# Fitting a helical minibinder to a winged helix protein

The starting design is an 85-residue minibinder that rests two helices against its target, an ArnR1-like winged helix-turn-helix domain-containing protein from Aquificales.

Target sequence: MEKVDKQINALILKFLDKMGNEGLTIAFIEGLLYDWHLFPDRHHLMNVNIRYLVNKHYIEPKSNHPILDDAMKFRITPKGKALLKKEFIDANIDLEI

Starting design: MISEEQKKALIELLDELLEQMEQLLKVRQEAEKNGGDADDEEDQKIFQSIMKLFKSIFARQADKYKDSGDPEVDERFEKLRKVFQ

The two are predicted to dock like this:
């Protein structure tokens, strides 16, 4: 995983941490990343960053709808919050951004 | 001027935006009370980035649909406007 992807992973978690159960869509997360001067393409964001965070159970889809459109919201899990509190380490999450 | 389908979609968008704003402000209020994340410069930058994007979305919708004459739409615009004051 590229260094920039580790930074994007951490930012996604930090954005979602501020939103709790409401979560955010991928389109919203993209807009926030642009404000931070990070410009992953949508396909890369979904298949590298979002996929990793979901597979590790740091984030989850808010509804039972599959990831088939850009309206799907994701929210941080308790495990994701524990990572942000540095209760454990993940080499693919660079919390120092 | 707007169709019933367009009105339903707009109301859903505005209601969603209001829910998101209320959650963001709730998280900030809790942080201020506890003195934790509210003192972190990075946390303030994260919060401001999210707020900035919400304001941009609101401004675009308001520019298109302000003063619609529809009471359900206008009510939601007024609620959101007060949140951003």
């Amino acid at each position: 995983m590229e260094k920039v992807d580790k930074q994007i992973n951490a930012l996604i978690l930090k954005f979602l941490d501020k939103m709790g159960n409401e979560g955010l869509t991928i389109a919203f997360i993209e807009g926030l990343l642009y404000d931070w001067h990070l410009f992953p393409d949508r396909h890369h964001l979904m298949n590298v960053n979002i996929r990793y965070l979901v597979n590790k159970h740091y984030i989850e889809p808010k509804s039972n709808h599959p990831i088939l459109d850009d309206a799907m919201k994701f929210r941080i899990t308790p495990k994701g919050k524990a990572l942000l509190k540095k209760e454990f380490i993940d080499a693919n999450i660079d919390l120092e951004i | 001027m707007i169709s019933e389908e367009q009105k339903k979609a707009l109301i859903e968008l505005l209601d969603e935006l209001l829910e998101q704003m209320e959650q963001l402000l709730k998280v900030r209020q809790e942080a201020e009370k506890n003195g934790g994340d509210a003192d972190d410069e990075e946390d303030q930058k994260i919060f401001q980035s999210i707020m900035k994007l919400f304001k941009s979305i609101f401004a675009r919708q308001a520019d298109k649909y302000k003063d619609s004459g529809d009471p359900e739409v206008d009510e939601r615009f007024e609620k959101l406007r007060k949140v951003f004051q």

The binder's second helix lays Ile46, Ile50, Leu53, Phe54 and Ile57 across a largely hydrophobic surface that includes target Phe15, Met19, Phe28, Leu32 and Trp36. Around it, salt bridges reach target Lys14, Lys18 and Asp35. The first helix runs past target Lys18, Met19 and Glu22.

All complexes here are computer models, and every binding outcome is a prediction drawn from them. Each round mutates the working design, meaning the best binder so far. Residues belong to the binder unless introduced as the target's.

## The second helix and its flanks

Q: Consider K45R+F47H+K52R. Lys45 rests on target Trp36, Phe47 has no steady partner, and Lys52 pairs with target Asp35. Do the mutations raise, lower, or preserve predicted binding?

A: They lower it sharply, and the model finds no reliable placement for the binder. Both arginines keep the original charge, so their shape or the more polar histidine may be responsible.

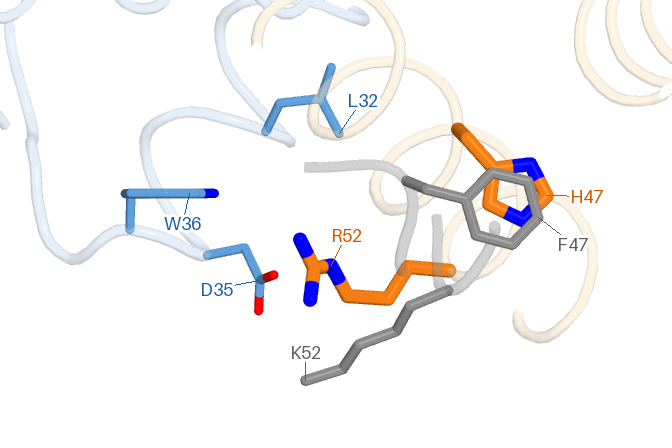
F47H and K52R are overlaid on the earlier pose near target Leu32, Asp35 and Trp36, with old side chains gray, new ones orange and target residues blue. In every panel, a dashed line is a polar contact in that particular model; the text goes by what most predictions agree on, which may be fewer bonds.

Q: Ile50 touches target Phe15, Lys18 and Leu32, while Leu53 covers target Phe28, Gly31 and Leu32. Does I50S+L53F reduce affinity?

A: Yes, predicted affinity falls steeply, and the binder's position becomes uncertain. Serine probably leaves a hydrophobic gap, and the rigid phenylalanine ring may crowd the target helix.

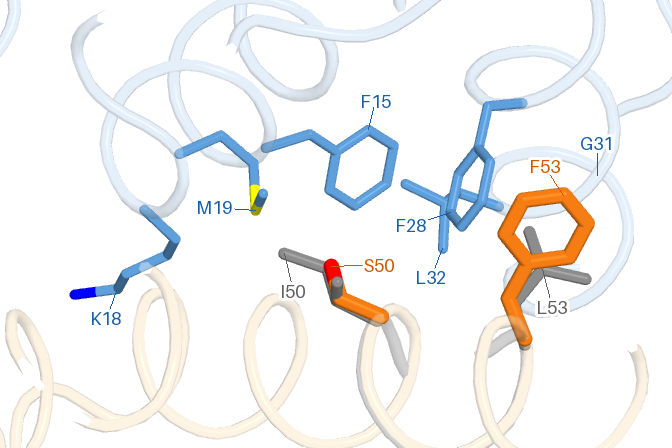
L53F and I50S are overlaid on the earlier pose beside target Phe15, Phe28, Gly31 and Leu32.

Q: Val27 leans on target Lys18, Lys45 meets target Trp36, and Lys52 bridges to target Asp35. Does V27Q+K45V+K52N outperform the working design?

A: No, it is predicted to underperform. Gln27 and Val45 keep the old partners, but Asn52 lets go of target Asp35. The lost salt bridge is a plausible cost, even though Gln20 gains contacts.

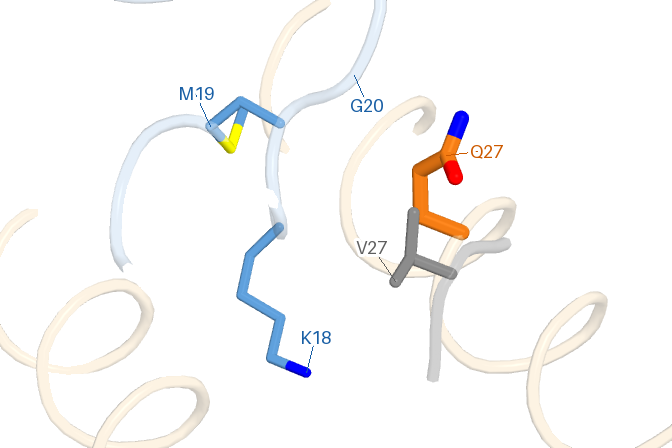
V27Q is shown with target Lys18, Met19 and Gly20.

Q: Now take E12A+K45R. Glu12 makes no lasting target contact, and Lys45 lies against target Trp36. Does predicted binding rise, fall, or hold?

A: It falls a long way, leaving no dependable complex whose contacts could explain why. K45R has now appeared in two poor variants, but never alone.

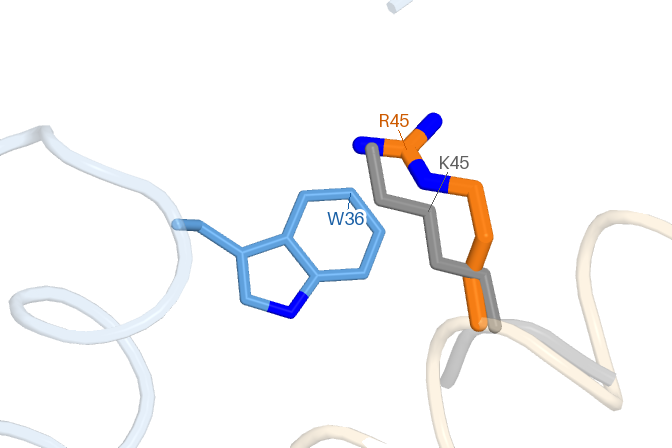
K45R is shown beside target Trp36.

## The first helix and the central patch

Q: Gln20, Gln23 and Leu24 all touch target Met19; Gln23 also reaches target Glu22, and Leu24 target Lys18. Does Q20W+Q23L+L24Q reduce affinity?

A: Yes, computed affinity drops greatly. Trp20 stays on target Met19, Leu23 disengages, and Gln24 hydrogen-bonds to the backbone of target Lys18. Val27, Ile46 and Ile50 each lose a contact, suggesting that packing loosens along both helices.

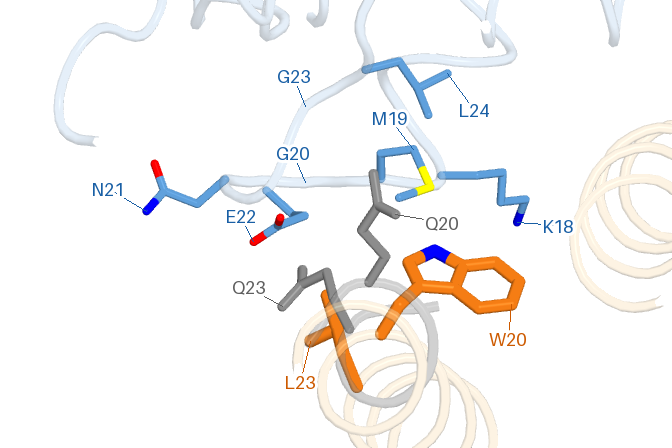
Q20W and Q23L appear alongside target Lys18, Met19 and Glu22.

Q: Ser49 hydrogen-bonds to target Asp35 and Trp36, and Leu53 sits on target Phe28, Gly31 and Leu32. Does S49I+L53Q outperform the working design?

A: No, they are predicted to perform alike, so the starting design stays. Ile49 nestles against target Phe15, Leu32, Asp35 and Trp36. Gln53 keeps leucine's contacts and adds hydrogen bonds to the backbone of target Phe28 and Leu32. These gains may offset the loss of serine's bonds.

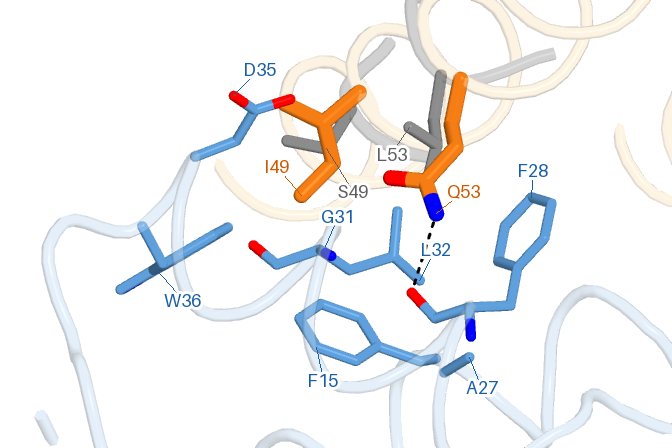
L53Q and S49I are shown with target Phe28, Gly31, Leu32, Asp35 and Trp36.

Q: Consider E16K+E19K+K45E. Glu16 and Glu19 lie near the like-charged target Glu22, Glu16 also pairs with target Lys73, and Lys45 touches target Trp36. Do these charge reversals raise, lower, or preserve binding?

A: They roughly preserve it in the prediction, and are not kept. Lys19 meets target Glu22 but approaches target Lys62, position 16 loses its salt bridge, and Glu45 still touches target Trp36. The electrostatic gains and losses may simply cancel.

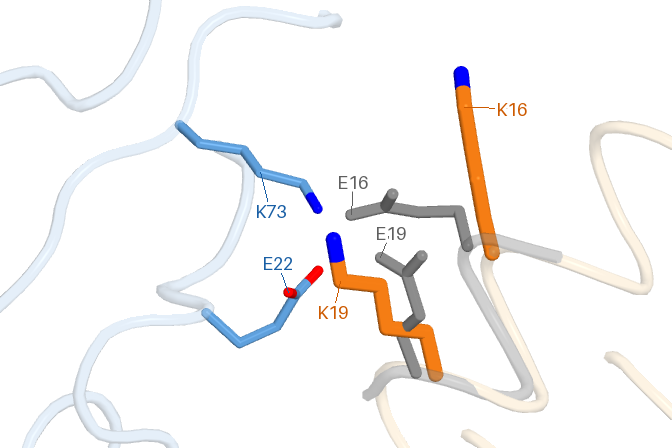
E16K and E19K appear with target Glu22 and Lys73.

Q: Asp43 pairs with target Lys18; Ile46 fits among target Lys14, Phe15, Lys18 and Trp36; Phe54 contacts target Met19 and Phe28. Does D43E+I46V+F54Y reduce affinity?

A: Yes, modelled affinity seems to decrease. All three positions keep their partners, and only Leu53's contact with target Gly31 disappears, so the contacts explain little. The smaller valine may fill its site less well.

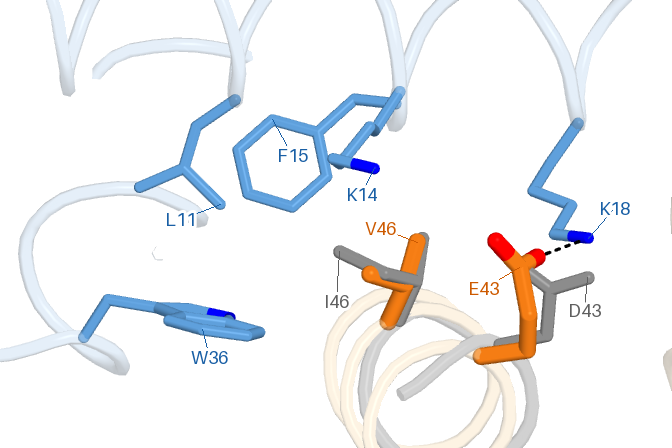
I46V and D43E are shown among target Lys14, Phe15, Lys18 and Trp36.

Q: Gln23 touches target Met19 and Glu22, Lys45 rests on target Trp36, and Ser49 bonds to target Asp35 and Trp36. Does Q23K+K45R+S49L outperform the working design?

A: No, it is expected to bind far worse, and no convincing arrangement emerges. Leucine cannot make serine's side-chain hydrogen bonds, but neither could the isoleucine tolerated earlier, so the cause remains open.

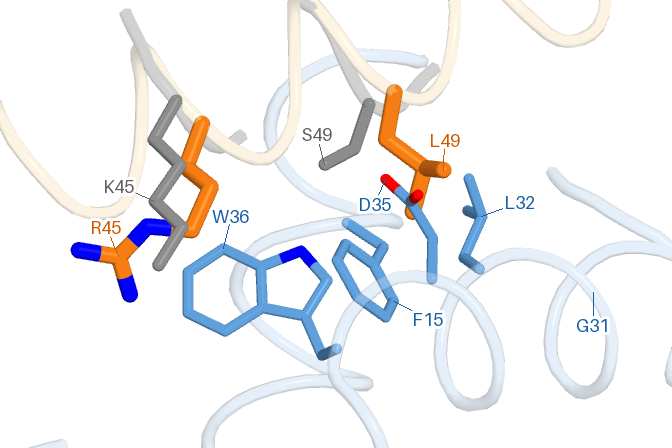
S49L and K45R are overlaid on the earlier pose near target Phe15, Leu32, Asp35 and Trp36.

Q: Take E19W+S49T+I57Y. Glu19 lies near target Glu22, Ser49 bonds to target Asp35 and Trp36, and Ile57 touches target Phe28. Does predicted binding rise, fall, or hold?

A: It falls heavily, with no trustworthy docking. Two bulky aromatics and a branched side chain at position 49 may be hard to accommodate together.

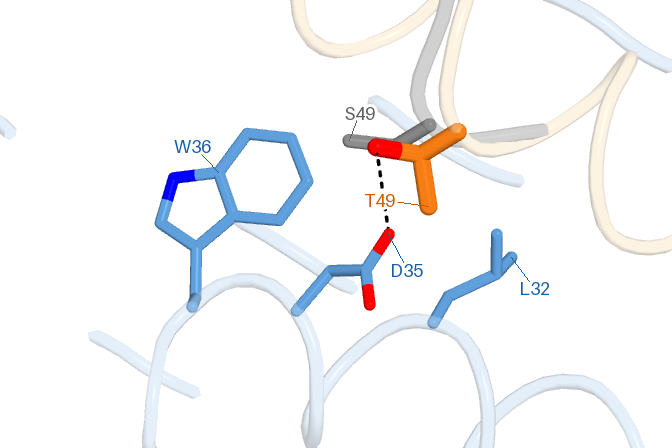
S49T appears with target Leu32, Asp35 and Trp36.

## The binder's loop and the surface around target Phe28 and Met19

Q: Loop residues Asp37 and Asp39 have no regular target partners, while Leu53 covers target Phe28, Gly31 and Leu32. Does D37G+D39L+L53Q reduce affinity?

A: No, predicted affinity increases, and this becomes the working design. The new loop residues remain unengaged, and Gln53 rests on target Phe28 and Gly31. Among other shifts, Phe47 reaches target Lys18, Ile50 trades target Phe15 for Phe28, and Gln23 leaves target Met19. The loop mutations might adjust how the helices sit, although no variant separates their effect from that of L53Q.

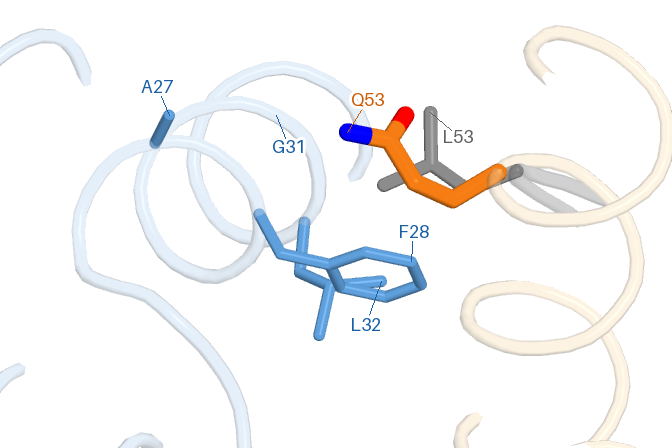
L53Q is shown against target Ala27, Phe28, Gly31 and Leu32.

Q: Gln23 now touches only target Glu22, and Lys45 still meets target Trp36. Does Q23I+K45T outperform the working design?

A: Yes, it is predicted to bind better, and both mutations carry forward. Ile23 contacts target Met19 as well as Glu22, and Thr45 stays on target Trp36. Ile50 regains target Phe15, while Ser49 loses its bond to target Asp35. Isoleucine's hydrophobic fit against methionine is a plausible contributor.

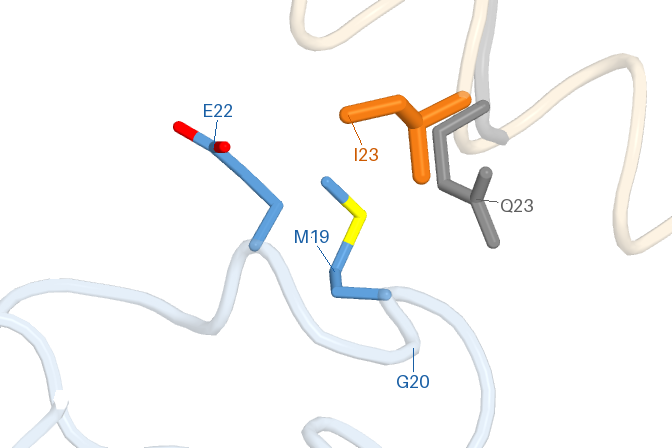
Q23I appears beside target Met19, Gly20 and Glu22.

## The side facing target Lys14, Lys18 and Trp36

Q: Consider I23K+I46L+I50L. Ile23 touches target Met19 and Glu22; Ile46 meets target Lys14, Phe15, Lys18 and Trp36; Ile50 meets target Phe15, Lys18, Phe28 and Leu32. Do the mutations raise, lower, or preserve binding?

A: They lower predicted binding greatly. Lys23 forms a salt bridge with target Glu22 but leaves target Met19, Leu46 loses target Lys18, and Leu50 swaps target Phe28 for Met19. Gln20 and Val27 lose contacts too. Leucine matches isoleucine in size but branches differently, which may spoil the fit.

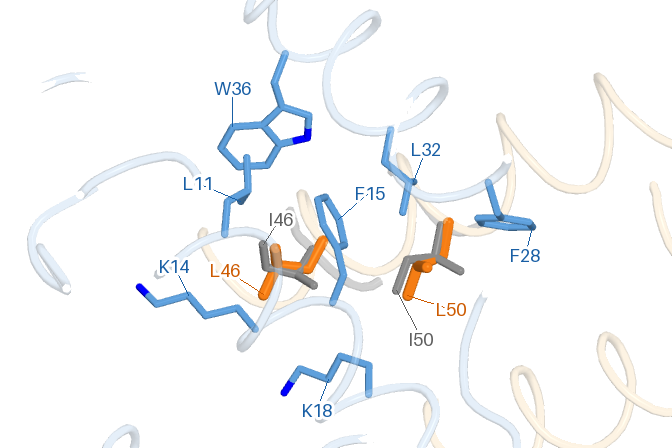
I50L and I46L are shown among target Lys14, Phe15, Lys18, Phe28, Leu32 and Trp36.

Q: Asp43 forms a salt bridge with target Lys18, which Ile46 touches along with target Lys14, Phe15 and Trp36. Does D43N+I46V reduce affinity?

A: Yes, computed affinity decreases sharply. Asn43 offers target Lys18 only a hydrogen bond, and Val46 no longer reaches target Lys14. I46V cost less in the earlier variant that kept an acid at position 43, hinting that the charge matters, though the backgrounds differ.

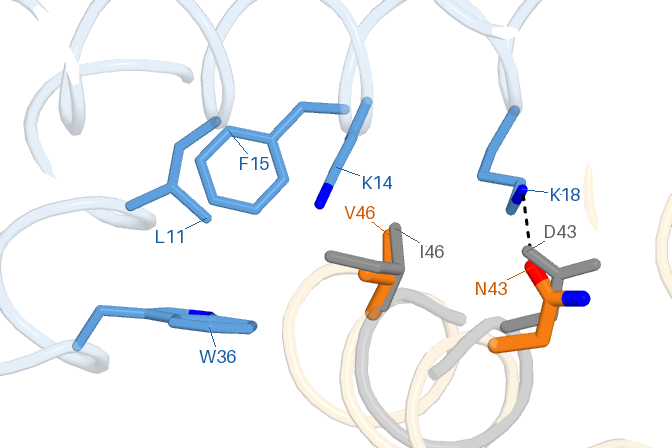
I46V and D43N appear with target Lys14, Phe15, Lys18 and Trp36.

Q: Phe47 leans on target Lys18, Ser49 bonds to target Trp36, and Phe54 spans target Met19 and Phe28. Does F47Y+S49M+F54V outperform the working design?

A: No, it is predicted to underperform by a wide margin. Tyr47 disengages, and Val54 keeps only target Phe28. Met49 spreads over target Phe15, Leu32, Asp35 and Trp36, while Ile46 loses that tryptophan. Valine may be too small for its site, and methionine may displace a neighbour.

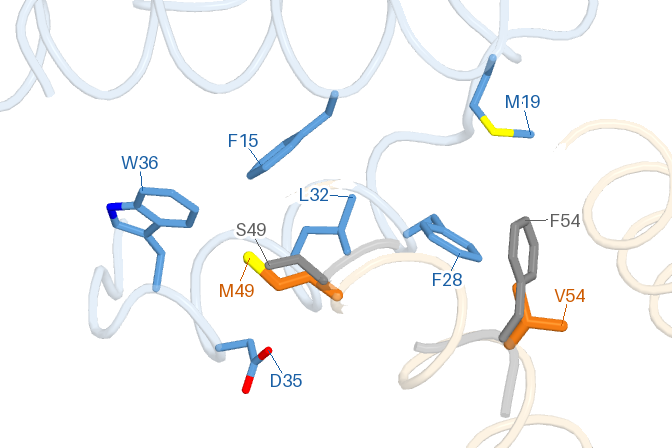
S49M and F54V are shown with target Phe15, Met19, Phe28, Leu32, Asp35 and Trp36.

Q: Take Q20R+E42G+I46R. Gln20 touches target Met19 and Glu22, Glu42 pairs with target Lys14, and Ile46 sits among target Lys14, Phe15, Lys18 and Trp36. Does predicted binding rise, fall, or hold?

A: It falls steeply, and the binder cannot be placed reliably. Arg46 would bring positive charge between two target lysines, and Gly42 may weaken the helix.

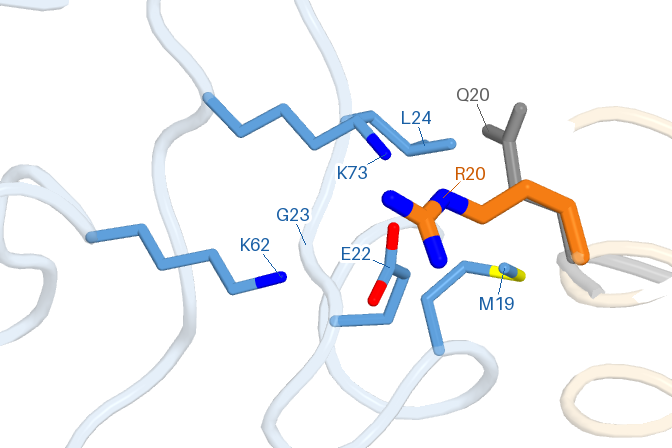
Q20R is overlaid on the earlier pose near target Met19, Glu22, Lys62 and Lys73.

Q: Val27 rests on target Lys18, Glu42 bridges to target Lys14, and Thr45 touches target Trp36. Does V27S+E42L+T45R reduce affinity?

A: No, predicted affinity increases, and all three mutations are kept. Ser27 hydrogen-bonds to the backbone of target Lys18, Leu42 lies against target Lys14 and Trp36, and Arg45 shares that tryptophan. Ser49 recovers its bond to target Asp35. The added packing and hydrogen bonds may outweigh the lost salt bridge. Arg45 appeared in three poor variants, so its effect may depend on context, or the accompanying mutations were responsible.

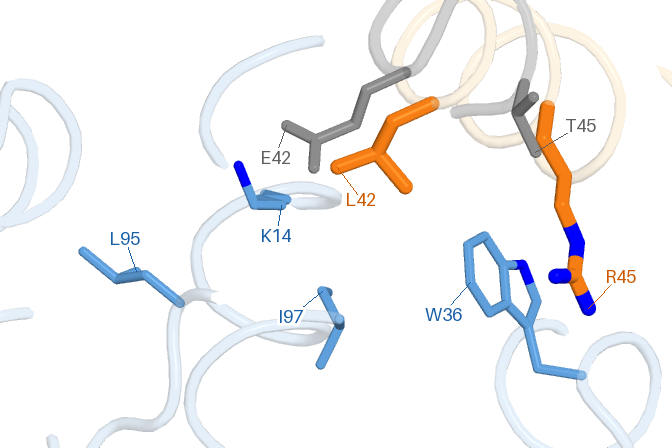
E42L and T45R appear with target Lys14, Trp36, Leu95 and Ile97.

## The whole interface

The best design overall carries Q23I+V27S+D37G+D39L+E42L+K45R+L53Q relative to the start. It is predicted to bind far better, with a confidently modelled interface.

Final design: MISEEQKKALIELLDELLEQMEILLKSRQEAEKNGGGALDELDQRIFQSIMKQFKSIFARQADKYKDSGDPEVDERFEKLRKVFQ

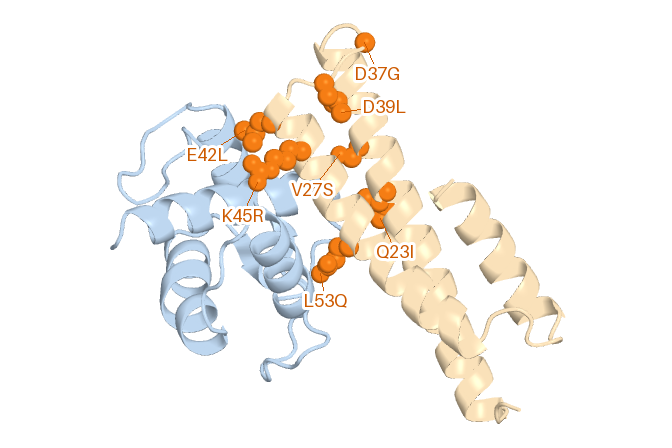
The final complex shows the target in pale blue and the binder in pale orange, with side chains that differ from the start as orange spheres.

The predictions favor a hydrophobic stripe on the binder's second helix: isoleucines at 46 and 50 over the surface around target Phe15, phenylalanine at 54 across target Met19 and Phe28, and Ile57 on target Phe28. Ile23 against target Met19 and Leu42 against target Trp36 extend this nonpolar coverage.

Around the stripe, they favor matched polar groups: Asp43 for target Lys18, Lys52 for target Asp35, and a small Ser49 for target Asp35 and Trp36, although isoleucine at 49 is tolerated alongside Gln53. Ser27 and Gln53 supply hydrogen bonds to the target's backbone. Position 45 reaches target Trp36 with several kinds of side chain.

The predictions argue against shrinking or reshaping the central isoleucines, putting positive charge at 46, shrinking Phe54, or neutralizing Asp43 or Lys52. Because every round combines mutations, each of these preferences remains an inference.